Mutations in a nanobody directed at a Clostridium thioredoxin

The starting design is a 118-residue nanobody that sits against a thiol-disulfide isomerase and thioredoxin from Clostridium, using all three CDR loops and part of its framework. All structures and binding outcomes here are computed predictions, not assay results. Numbering is sequential along each chain.

Target sequence: MVKLNSLQEIEEYIKSNDISFLYFGNETCGVCTALLPKIIEILKRYPNIKMAYIEIDDVKLAMERYSIFTIPVILLYVEGKETIREARFISVNDVEEKLKRISTIYK

Starting nanobody: QVQLVEYGGGSVQAGGYLRLSCVASGSTSNINAMGWYRQAPGKERELVASIASDGFPMYADSVKGRFTISRDNAKNTVYLQMNSLKPEDTAVYYCAAQVRVDGARIYWGQGTQVTVSS

Modelled complex:
């Protein structure tokens, strides 16, 4: 699992991958730590989607840059454009349904 | 729709305290989190603190240890206790609510002025 440590690394990751899945959280967030392994498991089925983790306490500027109000946040970028945004109380099934549709359209 | 009304702004001397409150009304069942942003003259709006509906708080580094955010779910109200106020805390404070509507939309209050004199 790739960890990004700056706004520059996040921007470069989005640019260098066709589909980027960004997970924003921290280790004191119980919802974040419970959700993360479920997300990792579903992403195994979508190898064309490149996941990265951001520890928000290490990249506080991302809160303003990406409009992170609470955590966890999932952002999906397709060809540099934000396509999915989910925050706090995230349905794993809803996320996977959206990923499946995007994976079908984008090879 | 969610409407937000802020209360409790005003003027205090450095070292003083204020307590802000924000009451949410309307379609409040979908609120994931409520909180406060602030904007000083000539500066960008910044997150001060947020609290999720389950009680998980976040704080800007500049206020951590001095400000405490809390909520009363029965009243759809969020509170910001601001202690040890500094002139740098002078700003318009905006209540915000994040709702679960296609990408976690944020609603804003009209803002309340906080002025801290030295």
């Amino acid at each position: 699992m790739v960890k990004l440590n700056s706004l520059q690394e996040i921007e470069e990751y989005i640019k260098s991958n066709d589909i980027s899945f960004l997970y924003f959280g921290n280790e004191t967030c119980g919802v974040c730590t419970a959700l993360l392994p479920k997300i990792i498991e579903i992403l195994k089925r979508y190898p064309n989607i490149k996941m990265a983790y951001i520890e928000i306490d290490d990249v506080k500027l991302a809160m303003e840059r990406y409009s992170i109000f609470t955590i966890p946040v999932i952002l999906l970028y397709v060809e540099g454009k934000e396509t999915i945004r989910e925050a706090r109380f995230i349905s794993v099934n809803d996320v996977e349904e959206k990923l499946k549709r995007i994976s079908t359209i984008y090879k | 729709q969610v409407q937000l009304v802020e209360y409790g702004g005003g003027s205090v001397q450095a070292g003083g305290y204020l307590r802000l409150s924000c009451v949410a009304s309307g379609s409040t069942s979908n609120i994931n989190a409520m909180g406060w942003y602030r904007q000083a003259p000539g500066k960008e709006r910044e997150l001060v603190a947020s609290i999720a509906s389950d009680g998980f708080p976040m704080y800007a580094d500049s206020v951590k240890g001095r400000f405490t955010i809390s909520r009363d779910n029965a009243k759809n109200t969020v509170y910001l206790q601001m202690n040890s106020l500094k002139p740098e805390d002078t700003a318009v404070y905006y209540c915000a609510a994040q709702v679960r509507v296609d990408g976690a939309r944020i609603y804003w209050g009209q803002g309340t002025q906080v002025t801290v004199s030295s």

Target F69, in a loop, is surrounded by nanobody A33, Y37, L47, S50, A96, Q98 and I106, and S50 hydrogen-bonds to its backbone. On another target loop, R88 forms a salt bridge with nanobody D54, while F89 meets nanobody N32, D54 and R100. Below, residues belong to the nanobody unless marked as the target's. Each mutant is compared with its parent, the best design up to that point.

A52->S + F56->Y + Q98->E is computed to be favorable. In CDR2, S52 stays against target R88, and Y56 keeps the ring contacts with target C29, I71 and R88 while its hydroxyl adds a hydrogen bond to target N26. In CDR3, E98 remains beside target F69, and D102 gains a salt bridge with target K98. The added polar contacts may help, but no single mutation can be credited. This mutant becomes the parent.

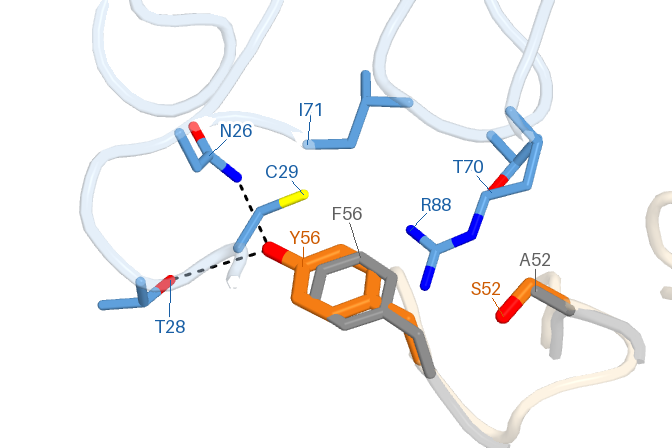
F56->Y and A52->S near target N26, C29, I71 and R88, with old side chains gray, new ones orange and target residues blue. Throughout, dashed lines are the polar contacts of just the one model drawn; the text counts only contacts that most of the models share.

For G35->L + G103->P, predicted binding is much weaker. Leucine turns a marginal CDR1 contact with target F69 into a fuller one, while proline loses the faint CDR3 contact with target R85 and E86. M58, Y59 and D61 gain contacts, but N32 loses its hydrogen bond to the target A87 backbone and its contacts with target R88 and F89. Replacing the small, flexible glycines may shift the whole nanobody.

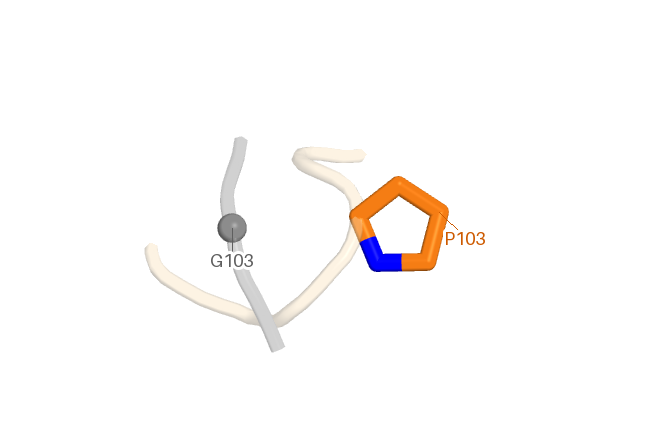
G103->P, with the old nanobody laid onto the new pose and no target residue close enough to draw.

D54->G + G103->D is predicted to be severely damaging, and no reliable binding arrangement emerges. Glycine removes the carboxylate that pairs with target R88, along with a contact to target F89. Aspartate at 103 also places a negative charge near target E86. Either could contribute.

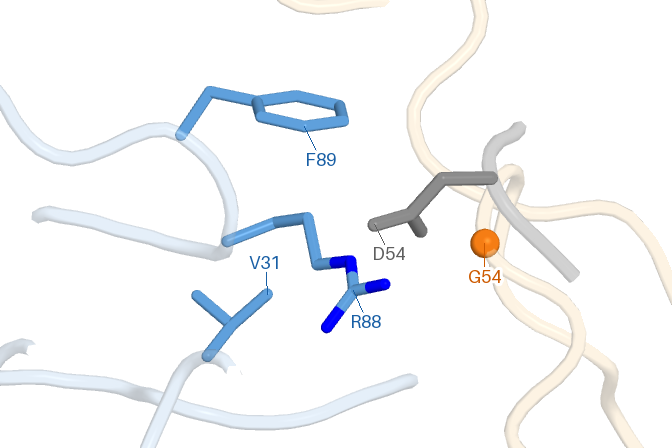
D54->G with target V31, R88 and F89.

S53->A leaves predicted binding essentially unchanged. This CDR2 serine only grazes target F89, and alanine rests more fully against the ring. The hydroxyl appears dispensable, but the added contact brings no clear gain, so the parent is kept.

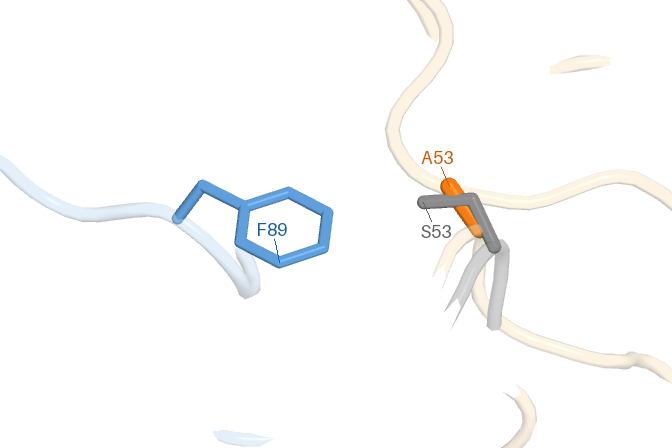
S53->A beside target F89.

Y56->T + A96->V is expected to reduce affinity sharply. Threonine hydrogen-bonds to target R88 but gives up the tyrosine's bond to target N26 and its packing against target C29, I71 and R88. V96 still touches target F69, whereas I106 no longer does, and A33 loses target T70. New hydrogen bonds from S52 to target R88 and from E98 to target T70 apparently cannot replace the lost packing.

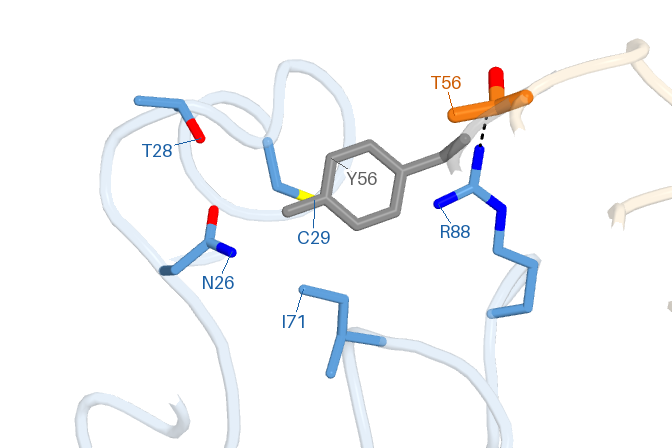
Y56->T with target N26, C29, I71 and R88.

D54->W is computed to be strongly unfavorable, leaving the placement of the nanobody uncertain. Tryptophan could in principle stack with an arginine or phenylalanine, but it is bulky and cannot form the salt bridge with target R88. This single mutation suggests that a small, acidic side chain suits the site.

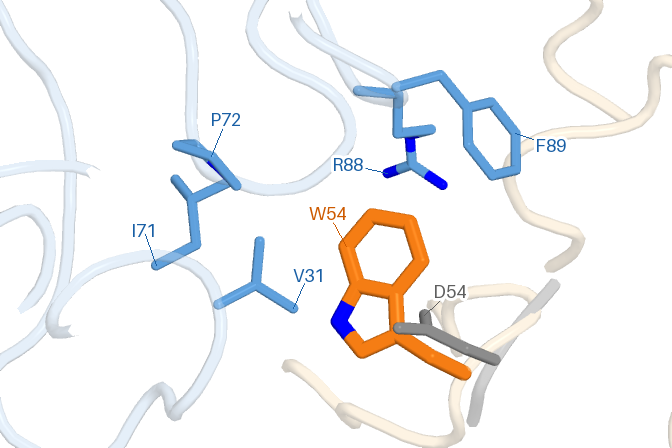
D54->W among target V31, I71, R88 and F89.

With S50->F + S52->R + Y56->F, predicted binding is greatly reduced, and the complex has no dependable model. F50 replaces the hydroxyl that bonds to the target F69 backbone with a large ring, R52 brings positive charge beside target R88, and F56 cannot bond to target N26. Crowding and repulsion are plausible causes, though the mutations are not separated.

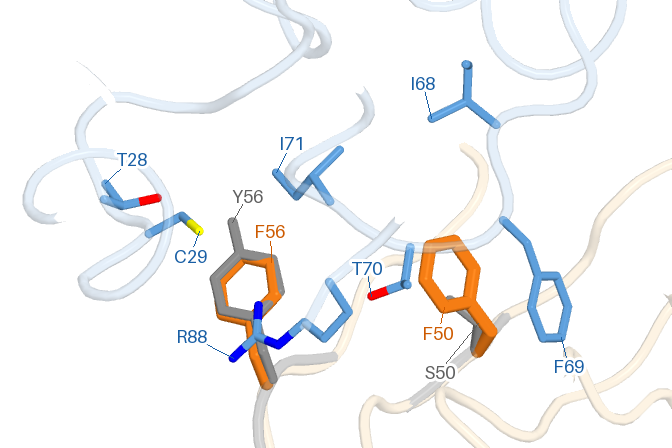
Y56->F and S50->F laid onto the earlier design's pose, near target C29, F69, I71 and R88.

Y59->R is predicted to be tolerated, with no clear gain, and is not carried forward. Both side chains make only glancing contact with target K60. This CDR2 position is probably too peripheral for the added positive charge to matter.

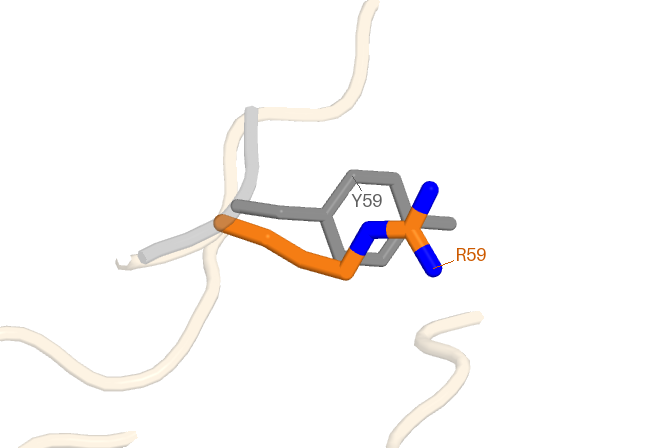
Y59->R, with no target residue close enough to draw.

S53->M + D54->I + E98->Y makes predicted binding far weaker and yields no trustworthy pose. Isoleucine removes the charge partner of target R88, while methionine and tyrosine add bulk beside target F89 and F69, respectively. The result fits the earlier losses at position 54, but the other mutations may share responsibility.

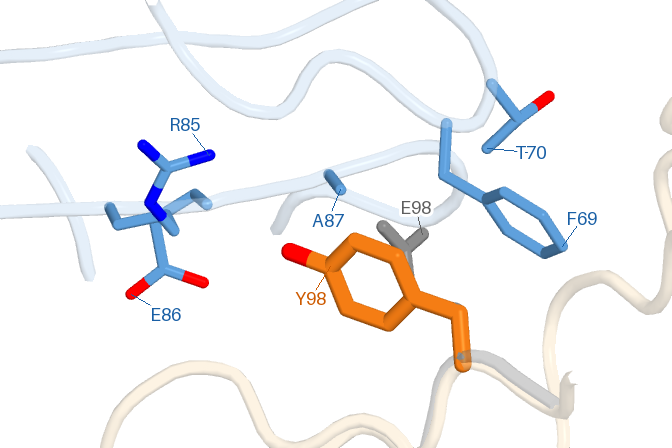
E98->Y laid onto the earlier design's pose, near target F69, T70 and R85 to A87.

A33->L + Y56->W + A104->W is predicted to be highly damaging, with no settled position on the target. In the parent, A33 lies against target F69 and T70, Y56 fits against target C29, I71 and R88, and A104 brushes target R85 and A87. Every replacement is larger, so the mutant may simply be too crowded.

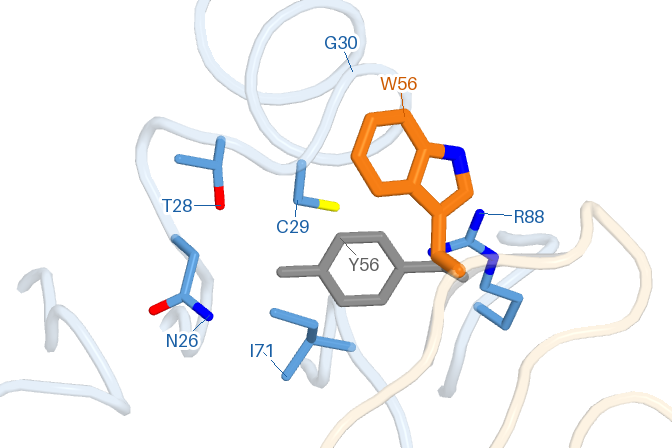
Y56->W laid onto the earlier design's pose, near target N26, C29, I71 and R88.

D102->G + I106->M is expected to enhance affinity. Glycine trades the salt bridge with target K98 for a hydrogen bond from its own backbone to the same residue. Methionine maintains the nonpolar contact with target F69, while L47 loses touch with target M63. A more flexible CDR3 or a more adaptable side chain at 106 could explain the gain. Both mutations enter the parent.

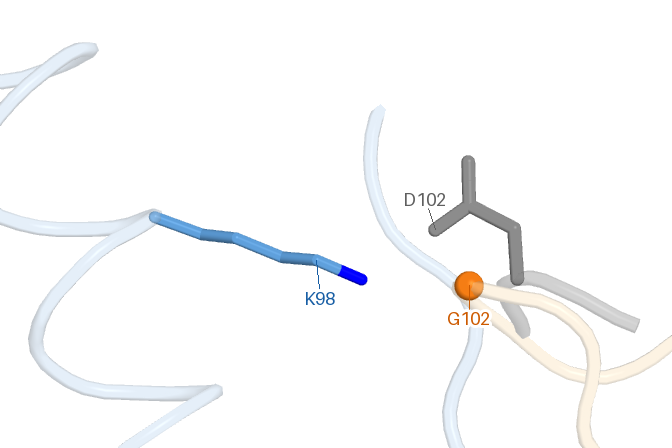
D102->G beside target K98.

Predicted binding is reduced for N32->S + R100->K. The shorter serine touches target F89 but loses the asparagine's hydrogen bond to the target A87 backbone and its contact with target R88. Lysine leaves target F89 and forms a salt bridge with target E86. That new charge pair seems insufficient to offset the losses.

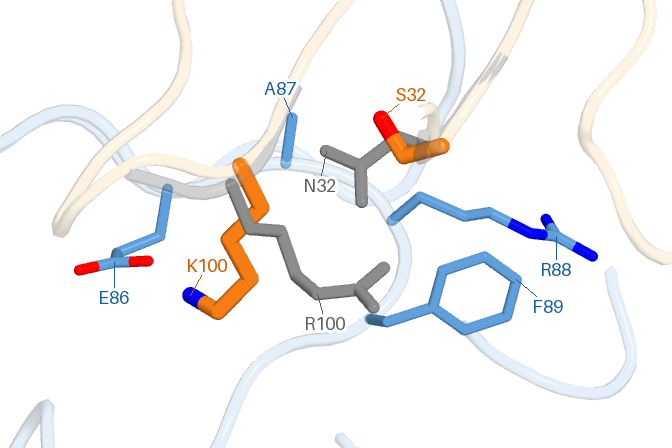
N32->S and R100->K with target E86, A87, R88 and F89.

V99->L is predicted to be advantageous and is carried into the parent. Neither residue makes a persistent target contact, so direct interactions do not explain the gain. Framework K64 no longer lies close to the like-charged target K60, although the link is uncertain. Leucine might act indirectly through the shape of CDR3.

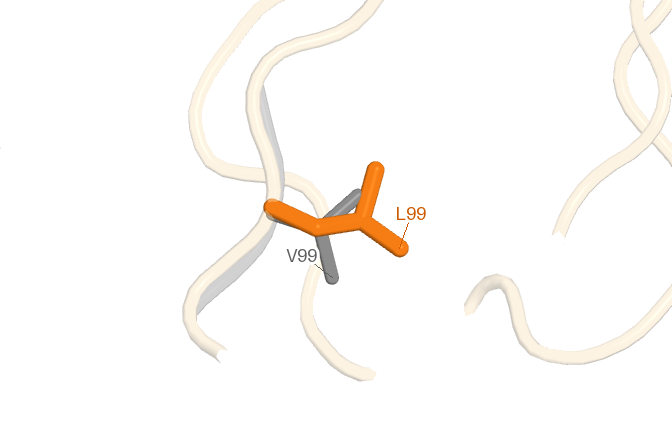
V99->L, with no target residue near enough to be shown.

After Y56->F, predicted binding is about the same. The ring retains its contacts with target C29, I71 and R88, while the hydrogen bond to target N26 disappears and K64 again approaches target K60. The ring therefore appears to matter more than the hydroxyl, which makes it doubtful that F56->Y alone drove the first mutant's gain. The parent keeps tyrosine.

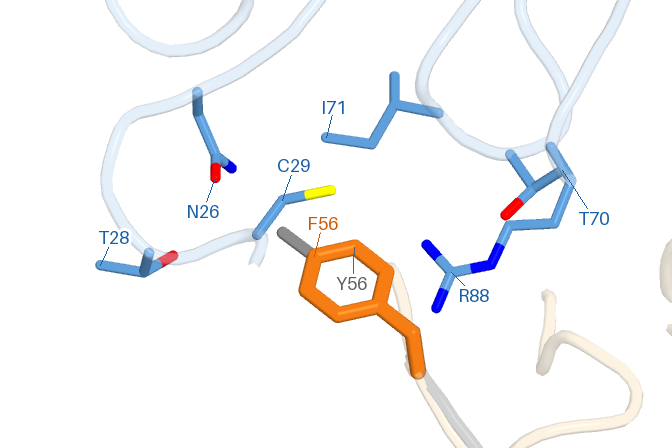
Y56->F with target N26, C29, I71 and R88.

N32->M + A96->E is computed to be very unfavorable, and the pose becomes unreliable. Methionine lacks the amide suited to bonding with the target A87 backbone. Glutamate puts a longer, charged side chain where alanine meets target F69, and burying that charge would probably be costly.

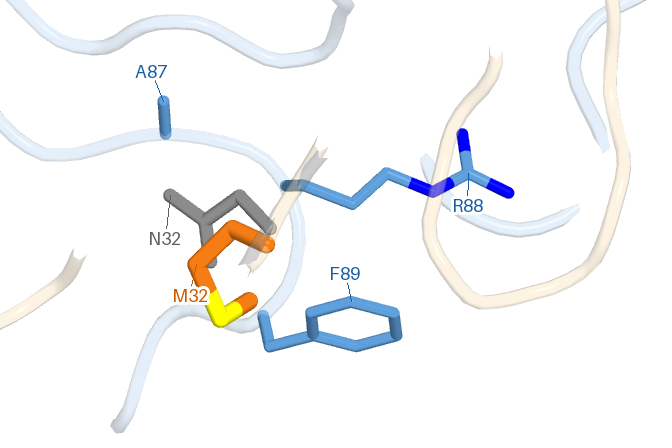
N32->M laid onto the earlier design's pose, beside target A87, R88 and F89.

M58->T + G102->Y + A104->E greatly weakens predicted binding. The shorter T58 in CDR2 keeps target M63 but no longer reaches target T70 or I71. Y102 loses the backbone bond to target K98. E104 loses the contacts that A104 makes in this parent, a backbone-to-backbone hydrogen bond with target R85 and packing against target R85 and E86. R105 now lies near the like-charged target R85, N32 leaves target R88, and Y56 loses its bond to target N26. Bulk and charge may push CDR3 off the target strand.

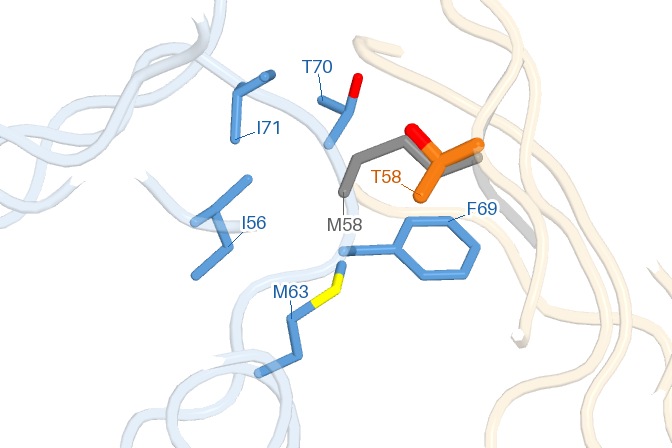
M58->T with target M63, T70 and I71.

G35->L + S50->Q is expected to cause a large drop in affinity, and no credible pose is found. Both mutations enlarge small residues bordering target F69, and glutamine may be too long to reproduce the serine's bond to that backbone. Like the earlier mutants at these positions, this one suggests there is little spare room.

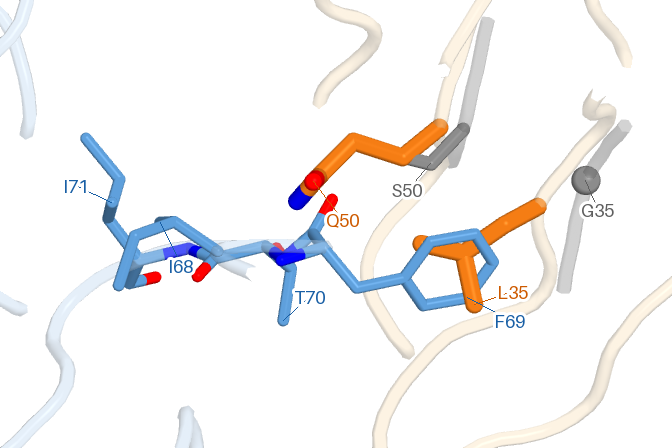
S50->Q and G35->L laid onto the earlier design's pose, near target I68, F69, T70 and I71.

N32->I + E98->L + M106->I is computed to be unfavorable. I32 lies against target R88 and F89, but its side chain cannot hydrogen-bond to target A87. L98 preserves the contact with target F69, whereas I106 loses it. Y56 also loses its bond to target N26, and R100 leaves target F89. Nonpolar contact seems a poor substitute for the asparagine's bond, though that mutation is not isolated.

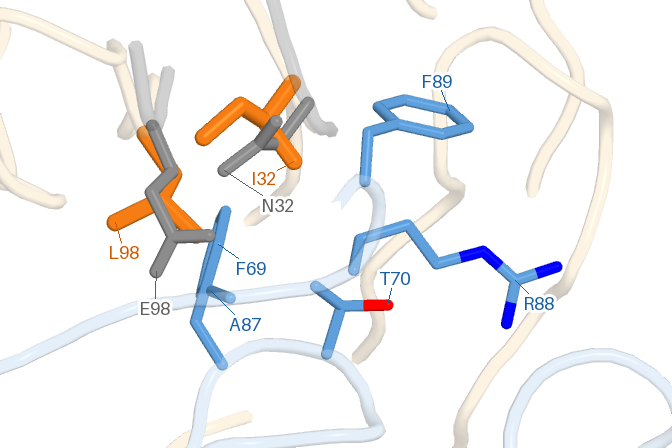
N32->I and E98->L with target F69, A87, R88 and F89.

D54->V is predicted to be severely damaging, again leaving no well-defined complex. Valine is close to aspartate in size, so bulk alone is an unlikely explanation. Loss of the salt bridge with target R88 is the simplest account of the glycine, tryptophan, isoleucine and valine results together.

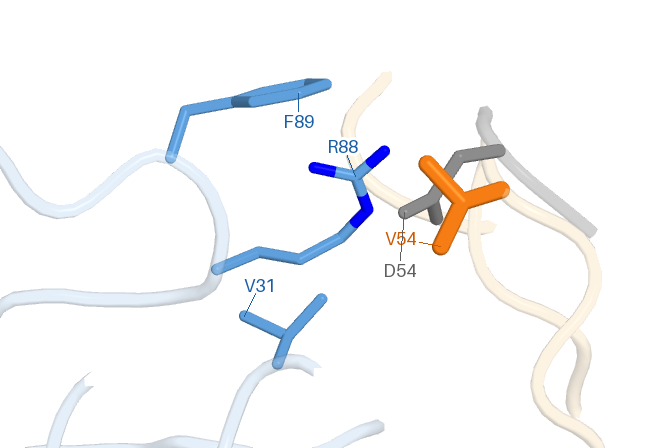
D54->V with target V31, R88 and F89.

The best design carries A52->S + F56->Y + Q98->E + V99->L + D102->G + I106->M. Its predicted binding is much stronger than that of the starting design, and its interface is modelled with confidence.

Final nanobody: QVQLVEYGGGSVQAGGYLRLSCVASGSTSNINAMGWYRQAPGKERELVASISSDGYPMYADSVKGRFTISRDNAKNTVYLQMNSLKPEDTAVYYCAAELRVGGARMYWGQGTQVTVSS

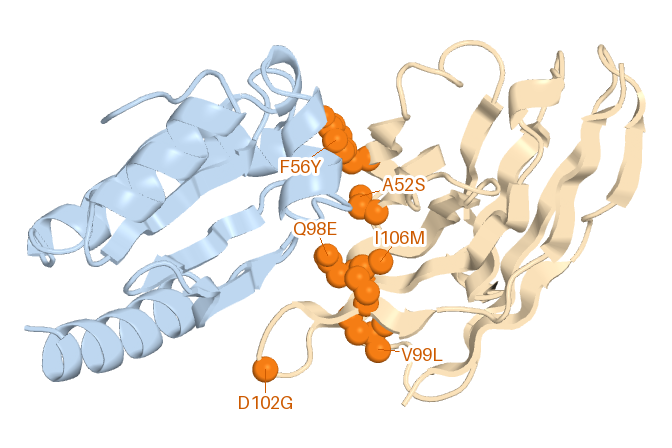
The final complex, with the target pale blue, the nanobody pale orange and side chains that differ from the start as orange spheres.

The predictions favor a binder that encloses target F69 and pairs a charge with target R88. The clearest preference is for aspartate at nanobody position 54. Around target F69, they favor small residues at 33, 35 and 96, serine at 50 for the backbone hydrogen bond, and methionine at 106. They also favor asparagine at 32 to bond with target A87, a tyrosine or phenylalanine ring at 56, and methionine at 58 to span target M63, T70 and I71. In CDR3, leucine is preferred to valine at 99, and small residues at 102 to 104 appear to let the backbone approach target R85 and K98. Apart from positions 54 and 99 and the hydroxyl at 56, these preferences rest on combined mutations and are less certain. Positions 53 and 59 tolerate the substitutions tried. The changes to avoid are removing the charge at 54, adding bulk or buried charge around target F69, and giving up hydrogen bonds to the target backbone in exchange for other contacts.